Scientist: The target is a putative ATP-dependent zinc protease domain-containing protein from Alphaproteobacteria: MPKELIVVGWMERVSLPGLGLHDIKAKVDTGARTSALHADRIETFERDGARWVRFRVQHDGTKGRVVTEHPVHDIRSIKNTSGVPEDRIVIRTDLLIAGHRWRIDLSLADRANMRSAMIVGRTALSAHNVAVHTRRVKLRQKPATPPAGRERDLS

The starting minibinder is: QDEEFELEVEDENGEVIAEGSFYAEYDENDKVIYYEIDAELLMKNAKYSDEKLIAESDNVSIYVYEDDGYLWFVARDKKTGKTLIAVAVELQ

Folding the sequences together gives this model.
């Protein structure tokens, strides 16, 4: 069985490389179904015959604000913590966590006073054989998929 | 197969105002299956008023432009003509 046990801490440094977000702090939250990224200035638009979203993320200290555009995967009405429905855009993108690369669904949530950038939810974890370590950290380092310097590139 | 690139953005005077990196993995048909970009501004209050191809390979081209106080990096897949990545960093 390829189902090796992956152990993550309840707080992890993670990356969303397709969004240009690296080494951000995330809570691993088994009480949340869908992973969430805290973003503002969320706008949809059309590009290349598809729906895209543009949004801004406050990095947790060093890079300031990052703006990213990404194809939309889904739009869902999800109740906020006060029980009020909000439309949330969901993207499907790669997450680098504890030395692993996972394709996840990631909702965009506008919570301006939150300090944690990201929540990793159950659907991201349950697609893999994962245990969450609540007391001790047996975390792997950041993924070893480094960009090395180079001038020529994609797109 | 993979590719990795250093990215540098120079203003009209040749001064490097931003740097970054790009990494991509391809399948046997040169289709991109994974990509990363990192970008960082090297100086505050940098001005950039051009739209420029700053890197390319057989598979990808990367463009840079300024919009509304942000320096945008846009990677396009040469095989499909579609945008792969669009990320921006604040020039302030």
């Amino acid at each position: 069985m390829p189902k090796e046990l992956i152990v993550v801490g309840w707080m992890e440094r993670v990356s969303l490389p397709g969004l240009g977000l690296h080494d951000i702090k995330a809570k691993v939250d088994t009480g949340a179904r869908t992973s969430a990224l805290h973003a503002d200035r969320i706008e949809t638009f059309e590009r290349d015959g598809a729906r895209w979203v543009r949004f801004r993320v406050q990095h947790d200290g060093t890079k300031g604000r990052v703006v990213t555009e990404h194809p939309v995967h889904d739009i869902r009405s999800i109740k906020n913590t006060s029980g009020v429905p909000e439309d949330r855009i969901v993207i499907r993108t790669d997450l680098l966590i504890a030395g692993h690369r996972w394709r996840i669904d990631l909702s965009l949530a506008d919570r301006a006073n939150m300090r944690s950038a990201m929540i990793v939810g159950r659907t991201a974890l349950s697609a893999h054989n994962v245990a969450v370590h609540t007391r001790r950290v047996k975390l792997r380092q950041k993924p070893a998929t480094p960009p090395a310097g180079r001038e020529r590139d994609l797109s | 197969q993979d590719e990795e690139f250093e990215l540098e953005v120079e203003d009209e005077n040749g001064e490097v105002i931003a740097e970054g990196s790009f990494y991509a993995e391809y399948d046997e048909n040169d289709k991109v299956i994974y990509y990363e970009i990192d970008a960082e501004l090297l100086m505050k209050n940098a001005k950039y008023s051009d739209e420029k191809l700053i890197a390319e390979s057989d598979n990808v081209s990367i463009y840079v432009y300024e919009d509304d106080g942000y320096l945008w990096f846009v990677a396009r897949d040469k095989k499909t003509g579609k945008t792969l990545i669009a990320v921006a960093v604040e020039l302030q």

Colleague: All the structures and binding outcomes here are computed, not measured.

Scientist: Imagine a mutant that differs from the starting binder only by E90L. How would its affinity compare?

Colleague: Its predicted affinity is far lower. E90, on binder strand 7, forms a salt bridge with target R65, and with leucine there the binder finds no reliable placement. Losing that charge pairing probably matters. The starting design remains the current lead.

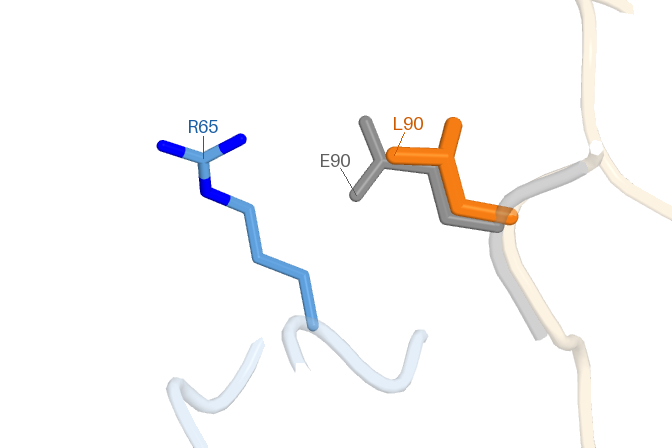
E90L is overlaid on the starting pose beside target R65, with the old side chain gray, the new one orange and the target blue. These views use one predicted model apiece and draw its polar contacts as dashes; only those that persist from model to model count as bonds in the text.

Scientist: Is A88G tolerated without loss of affinity?

Colleague: Yes, and predicted affinity even improves greatly, making this the current lead. Either residue, on strand 7, makes a backbone hydrogen bond with target V67, but with glycine the binder shifts. Its Y70 now rests against target R65, and its E90 bonds to that arginine's backbone, while contacts from binder A39 to target K63 and binder W72 to target R54 disappear. Removing the methyl may let the paired strands fit together better.

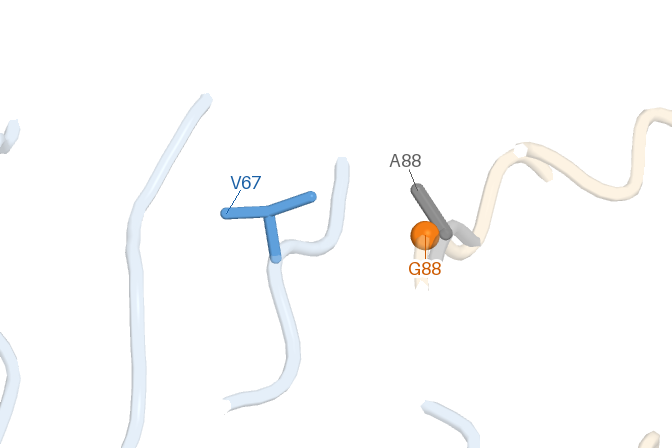
A88G is shown with target V67.

Scientist: What's Y34W likely to do to binding?

Colleague: It is predicted to diminish it, so tyrosine stays. On strand 3, Y34 lies against target P17, D94 and R101. Tryptophan keeps those neighbours and adds target L96, while binder A86 gains a hydrogen bond to target T68. These added contacts don't explain the decline, though the larger ring may fit less comfortably.

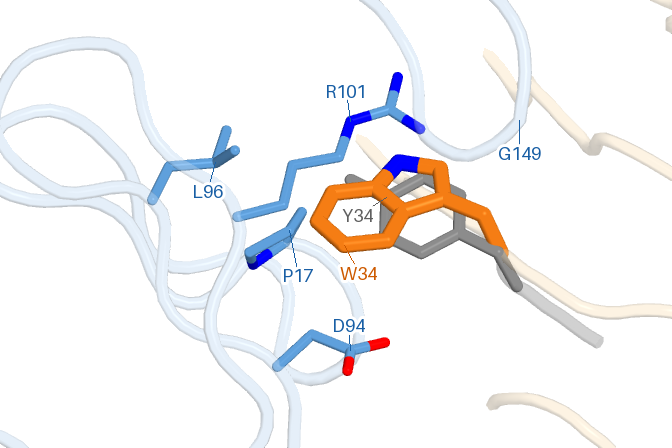
Y34W is shown among target P17, D94, L96 and R101.

Scientist: With W72Y and V87A together, is binding tightened or loosened?

Colleague: Greatly loosened, by the look of the prediction, and neither is kept. In the current lead, W72 on strand 6 covers target V67 and E69, and V87 on strand 7 meets target G20. The mutant has no dependable bound arrangement. Both replacements remove nonpolar surface, which plausibly weakens packing, but their effects can't be separated.

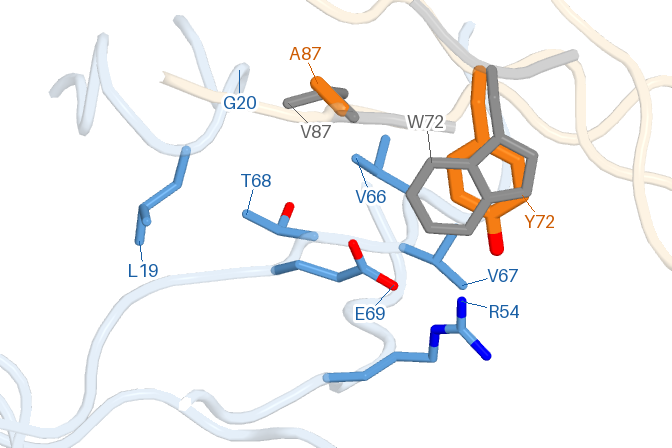
W72Y and V87A are overlaid on the earlier pose near target G20, V67 and E69.

Scientist: Suppose the current lead takes both Y34F and R76K. How does its affinity compare?

Colleague: Modelled affinity is higher, and both replacements carry forward. F34 still touches target P17, D94 and R101, while binder E36 gains contact with target H22 and binder A86 bonds to target T68. Position 76, on strand 6, has no lasting target contact with either side chain. That makes losing the tyrosine hydroxyl the likelier cause, although this mutant doesn't isolate it.

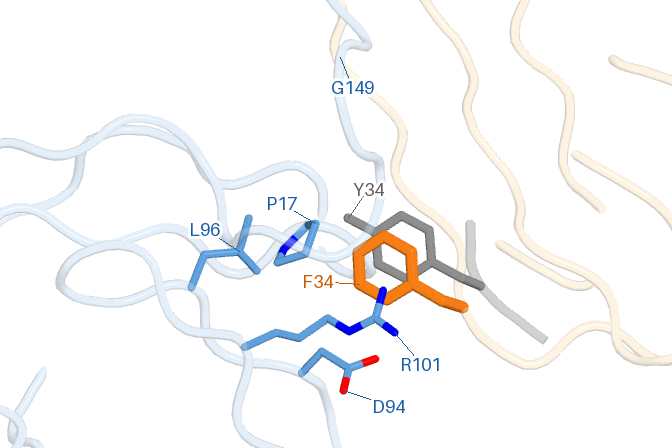
Y34F is shown among target P17, D94, L96 and R101.

Scientist: Can the binder tolerate E8I with K82A?

Colleague: Yes, with predicted affinity about the same, so the current lead stands. Position 8, on strand 1, doesn't steadily engage the target before or after. Shortening the binder's loop residue K82 removes its contact with target D48. The hydrogen bond from binder T83 to target D48 also goes, as does the salt bridge from binder D38 to target K63, suggesting these are dispensable.

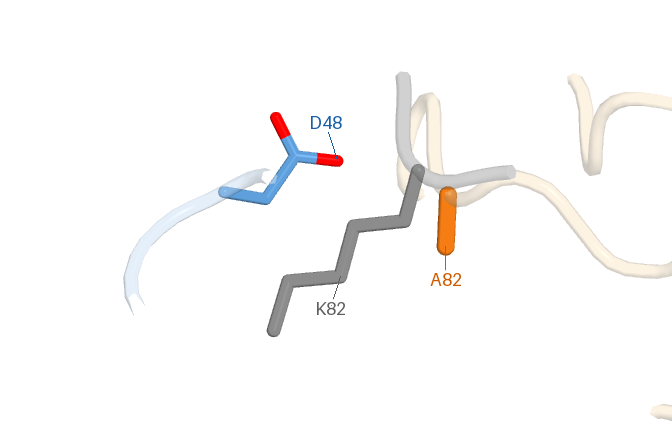
K82A is shown with target D48.

Scientist: What are E4V and V89E likely to do?

Colleague: They are expected to diminish binding sharply, and both are dropped. E4, on strand 1, forms a salt bridge with target R150, and V89, on strand 7, only grazes target R65. No convincing complex emerges for the mutant. The lost charge pair could be responsible, or glutamate may support the strand less well than valine.

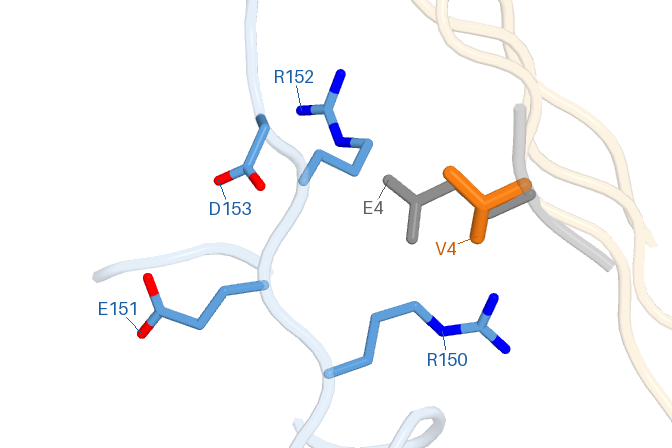
E4V is overlaid on the earlier pose near target R150, E151, R152 and D153.

Scientist: Does A39D tighten or loosen binding?

Colleague: It loosens it greatly in the prediction, so alanine stays. A39, on strand 3, just brushes target K63. Aspartate forms a salt bridge with that lysine, but binder D38 loses its own, and binder I37 loses its backbone bond to target P17. The new bridge thus only replaces an existing one, though the contacts don't fully explain so large a drop.

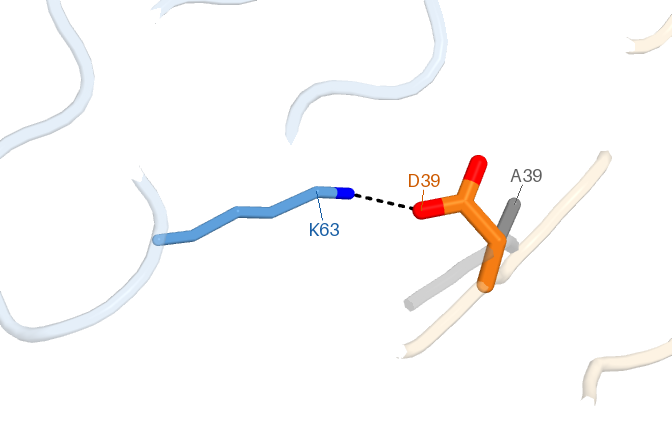
A39D is shown with target K63.

Scientist: Picture the current lead with only L7S and E90K added. Where would its affinity stand?

Colleague: Far lower, as computed, and neither carries forward. L7, on strand 1, has no stable target contact, whereas E90 holds target R65 through hydrogen bonds, packing and a salt bridge. The mutant can't be placed reliably. Lysine would face a like charge, and leucine also fared badly here, so a need for the acid seems plausible. Serine at binder position 7 might also disturb the fold.

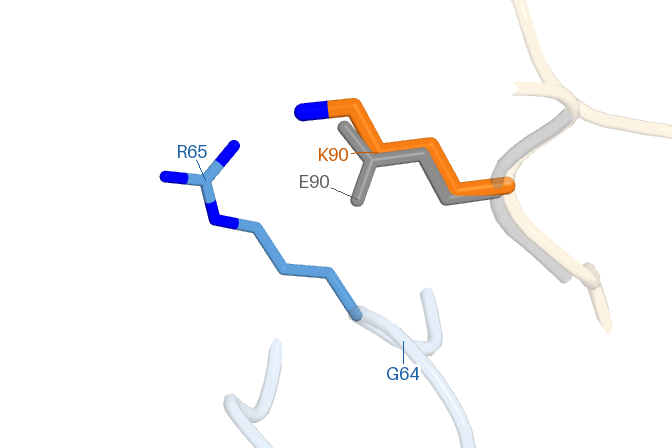
E90K is overlaid on the earlier pose beside target G64 and R65.

Scientist: Is F34Y with A46G tolerated?

Colleague: No, predicted affinity falls, and the current lead is unchanged. Tyrosine keeps target D94 and R101 but loses P17. The binder also loses contacts at target H22, T68 and G20, while its I85 gains one with target H70. Binder loop position 46 makes no steady contact either way. This fits a preference for phenylalanine, but a more flexible loop could contribute.

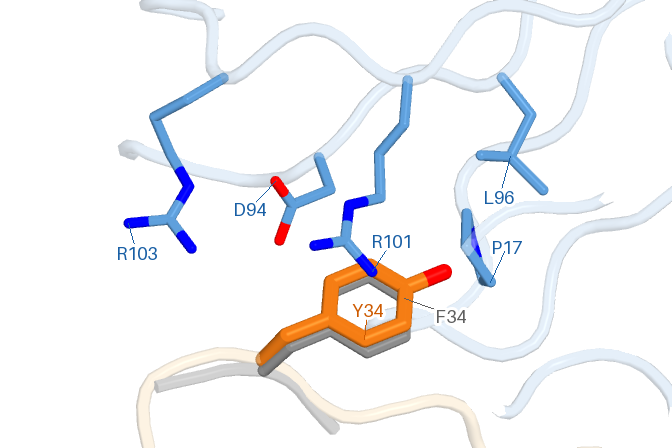
F34Y is shown among target P17, D94, L96, R101 and R103.

Scientist: What's the likely effect of F34Q?

Colleague: Much weaker predicted binding, so phenylalanine stays. Glutamine keeps target D94 but gives up P17 and R101. The binder shifts, losing contacts at target G18 and H22. Its E36 gains a salt bridge with target R101, but its E25 approaches the like charge of target D94. A flexible polar side chain apparently can't replace a flat ring against proline and arginine.

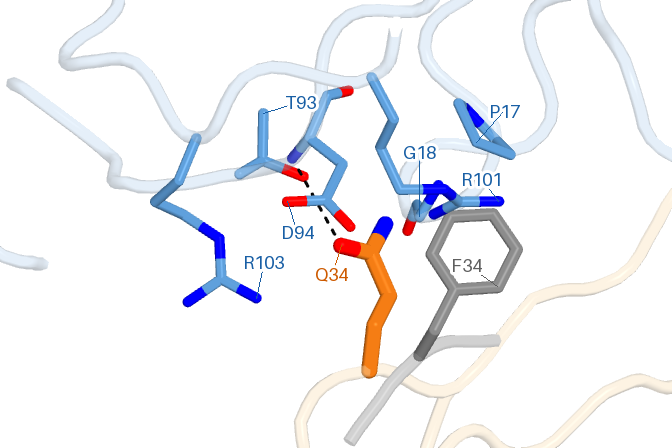
F34Q is shown among target P17, G18, D94 and R101.

Scientist: With I33V, is binding tighter or looser?

Colleague: Seemingly neither, in the model, and isoleucine is retained. On strand 3, I33 only skims target R103, and valine only skims target D94, while binder F34 adds contact with target L96. Such a peripheral side chain can probably spare a methyl group.

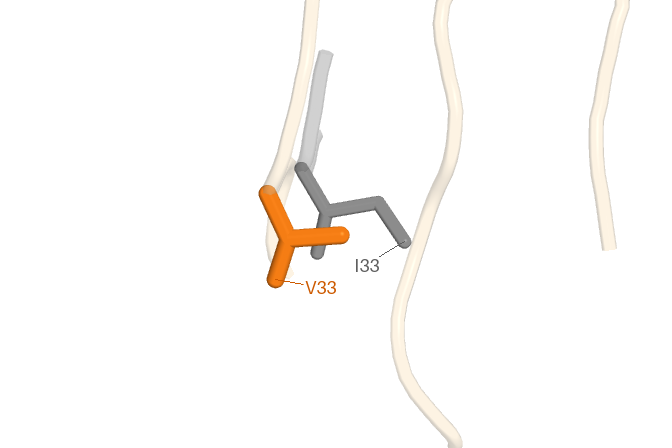
I33V is shown with no target residue close enough to draw.

Scientist: Imagine A86R as the only difference from the current lead. How would affinity compare?

Colleague: It is predicted to be far lower, so alanine stays. A86, on strand 7, nestles against target E69 and bonds through its backbone to target T68 and E69. Arginine adds a salt bridge with E69, but loses the T68 bond and presses against the positive target R47. Binder T83 loses its own contact with R47, and contacts at target D48 and K63 go too. Repulsion and crowding probably outweigh the new bridge.

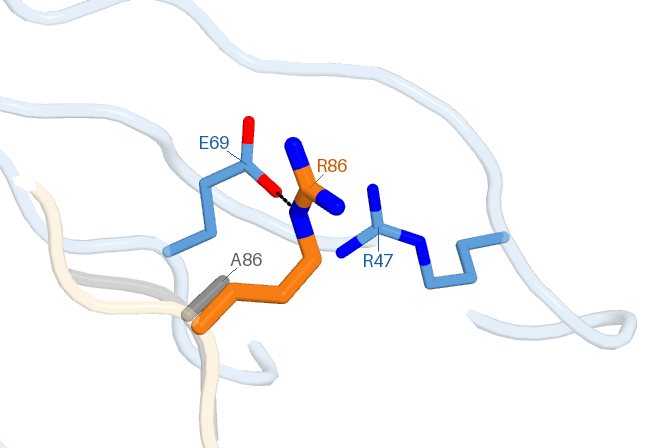
A86R is shown with target R47 and E69.

Scientist: Is Y35T tolerated without losing affinity?

Colleague: Yes, and computed affinity improves, so this becomes the current lead. Y35, on strand 3, lies against target G18, whereas threonine only lightly touches target P17 and G18. Binder I33 gains a backbone hydrogen bond to target R103 and binder W72 reaches target T68, while binder I37 loses its bonds to target P17 and H22. Threonine suits strands, and its smaller size may let its neighbours settle better.

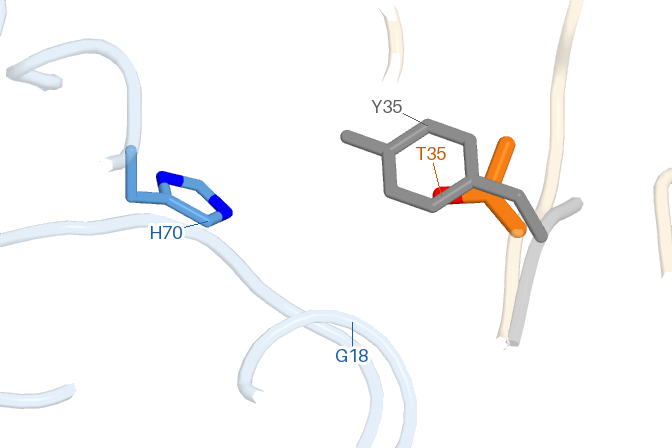
Y35T is shown with target G18 and H70.

Scientist: What's I85T likely to do to binding?

Colleague: It is predicted to diminish it greatly, and it isn't kept. I85, on strand 7, sits against target G18, and threonine instead makes a hydrogen bond to that residue's backbone. The bond presumably fails to repay the lost nonpolar packing and the cost of taking a hydroxyl out of water.

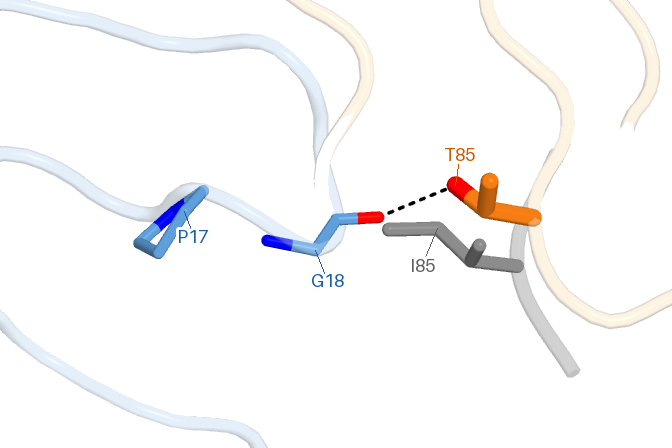
I85T is shown with target P17 and G18.

Scientist: Which design comes out best overall?

Colleague: The one carrying Y34F, Y35T, R76K and A88G. Its interface is confidently modelled, and it is predicted to bind far better than the start: QDEEFELEVEDENGEVIAEGSFYAEYDENDKVIFTEIDAELLMKNAKYSDEKLIAESDNVSIYVYEDDGYLWFVAKDKKTGKTLIAVGVELQ

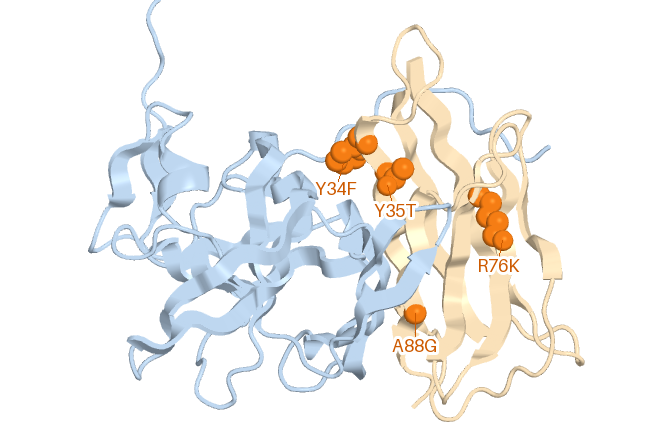
The whole final complex shows the target in pale blue and the binder in pale orange, with side chains that differ from the start as orange spheres.

Scientist: So what does this target want from a binder?

Colleague: The predictions favor a binder whose strand 7 pairs with the backbone of target R65, V67 and E69. That strand does best with small residues, alanine at 86 and glycine at 88, plus glutamate at 90 facing target R65 and nonpolar isoleucine at 85 against target G18. Binder W72 and V87 appear worth keeping, though they are only tested together.

On strand 3, the predictions favor phenylalanine at 34 against target P17, D94 and R101, rather than a larger or more polar side chain, and compact threonine at 35. The side chains at binder positions 8, 33 and 82 look more forgiving. The predictions discourage losing the acid at 90, or adding arginine at 86, aspartate at 39 or threonine at 85. A new salt bridge or hydrogen bond can evidently cost more than it brings when it displaces existing contacts.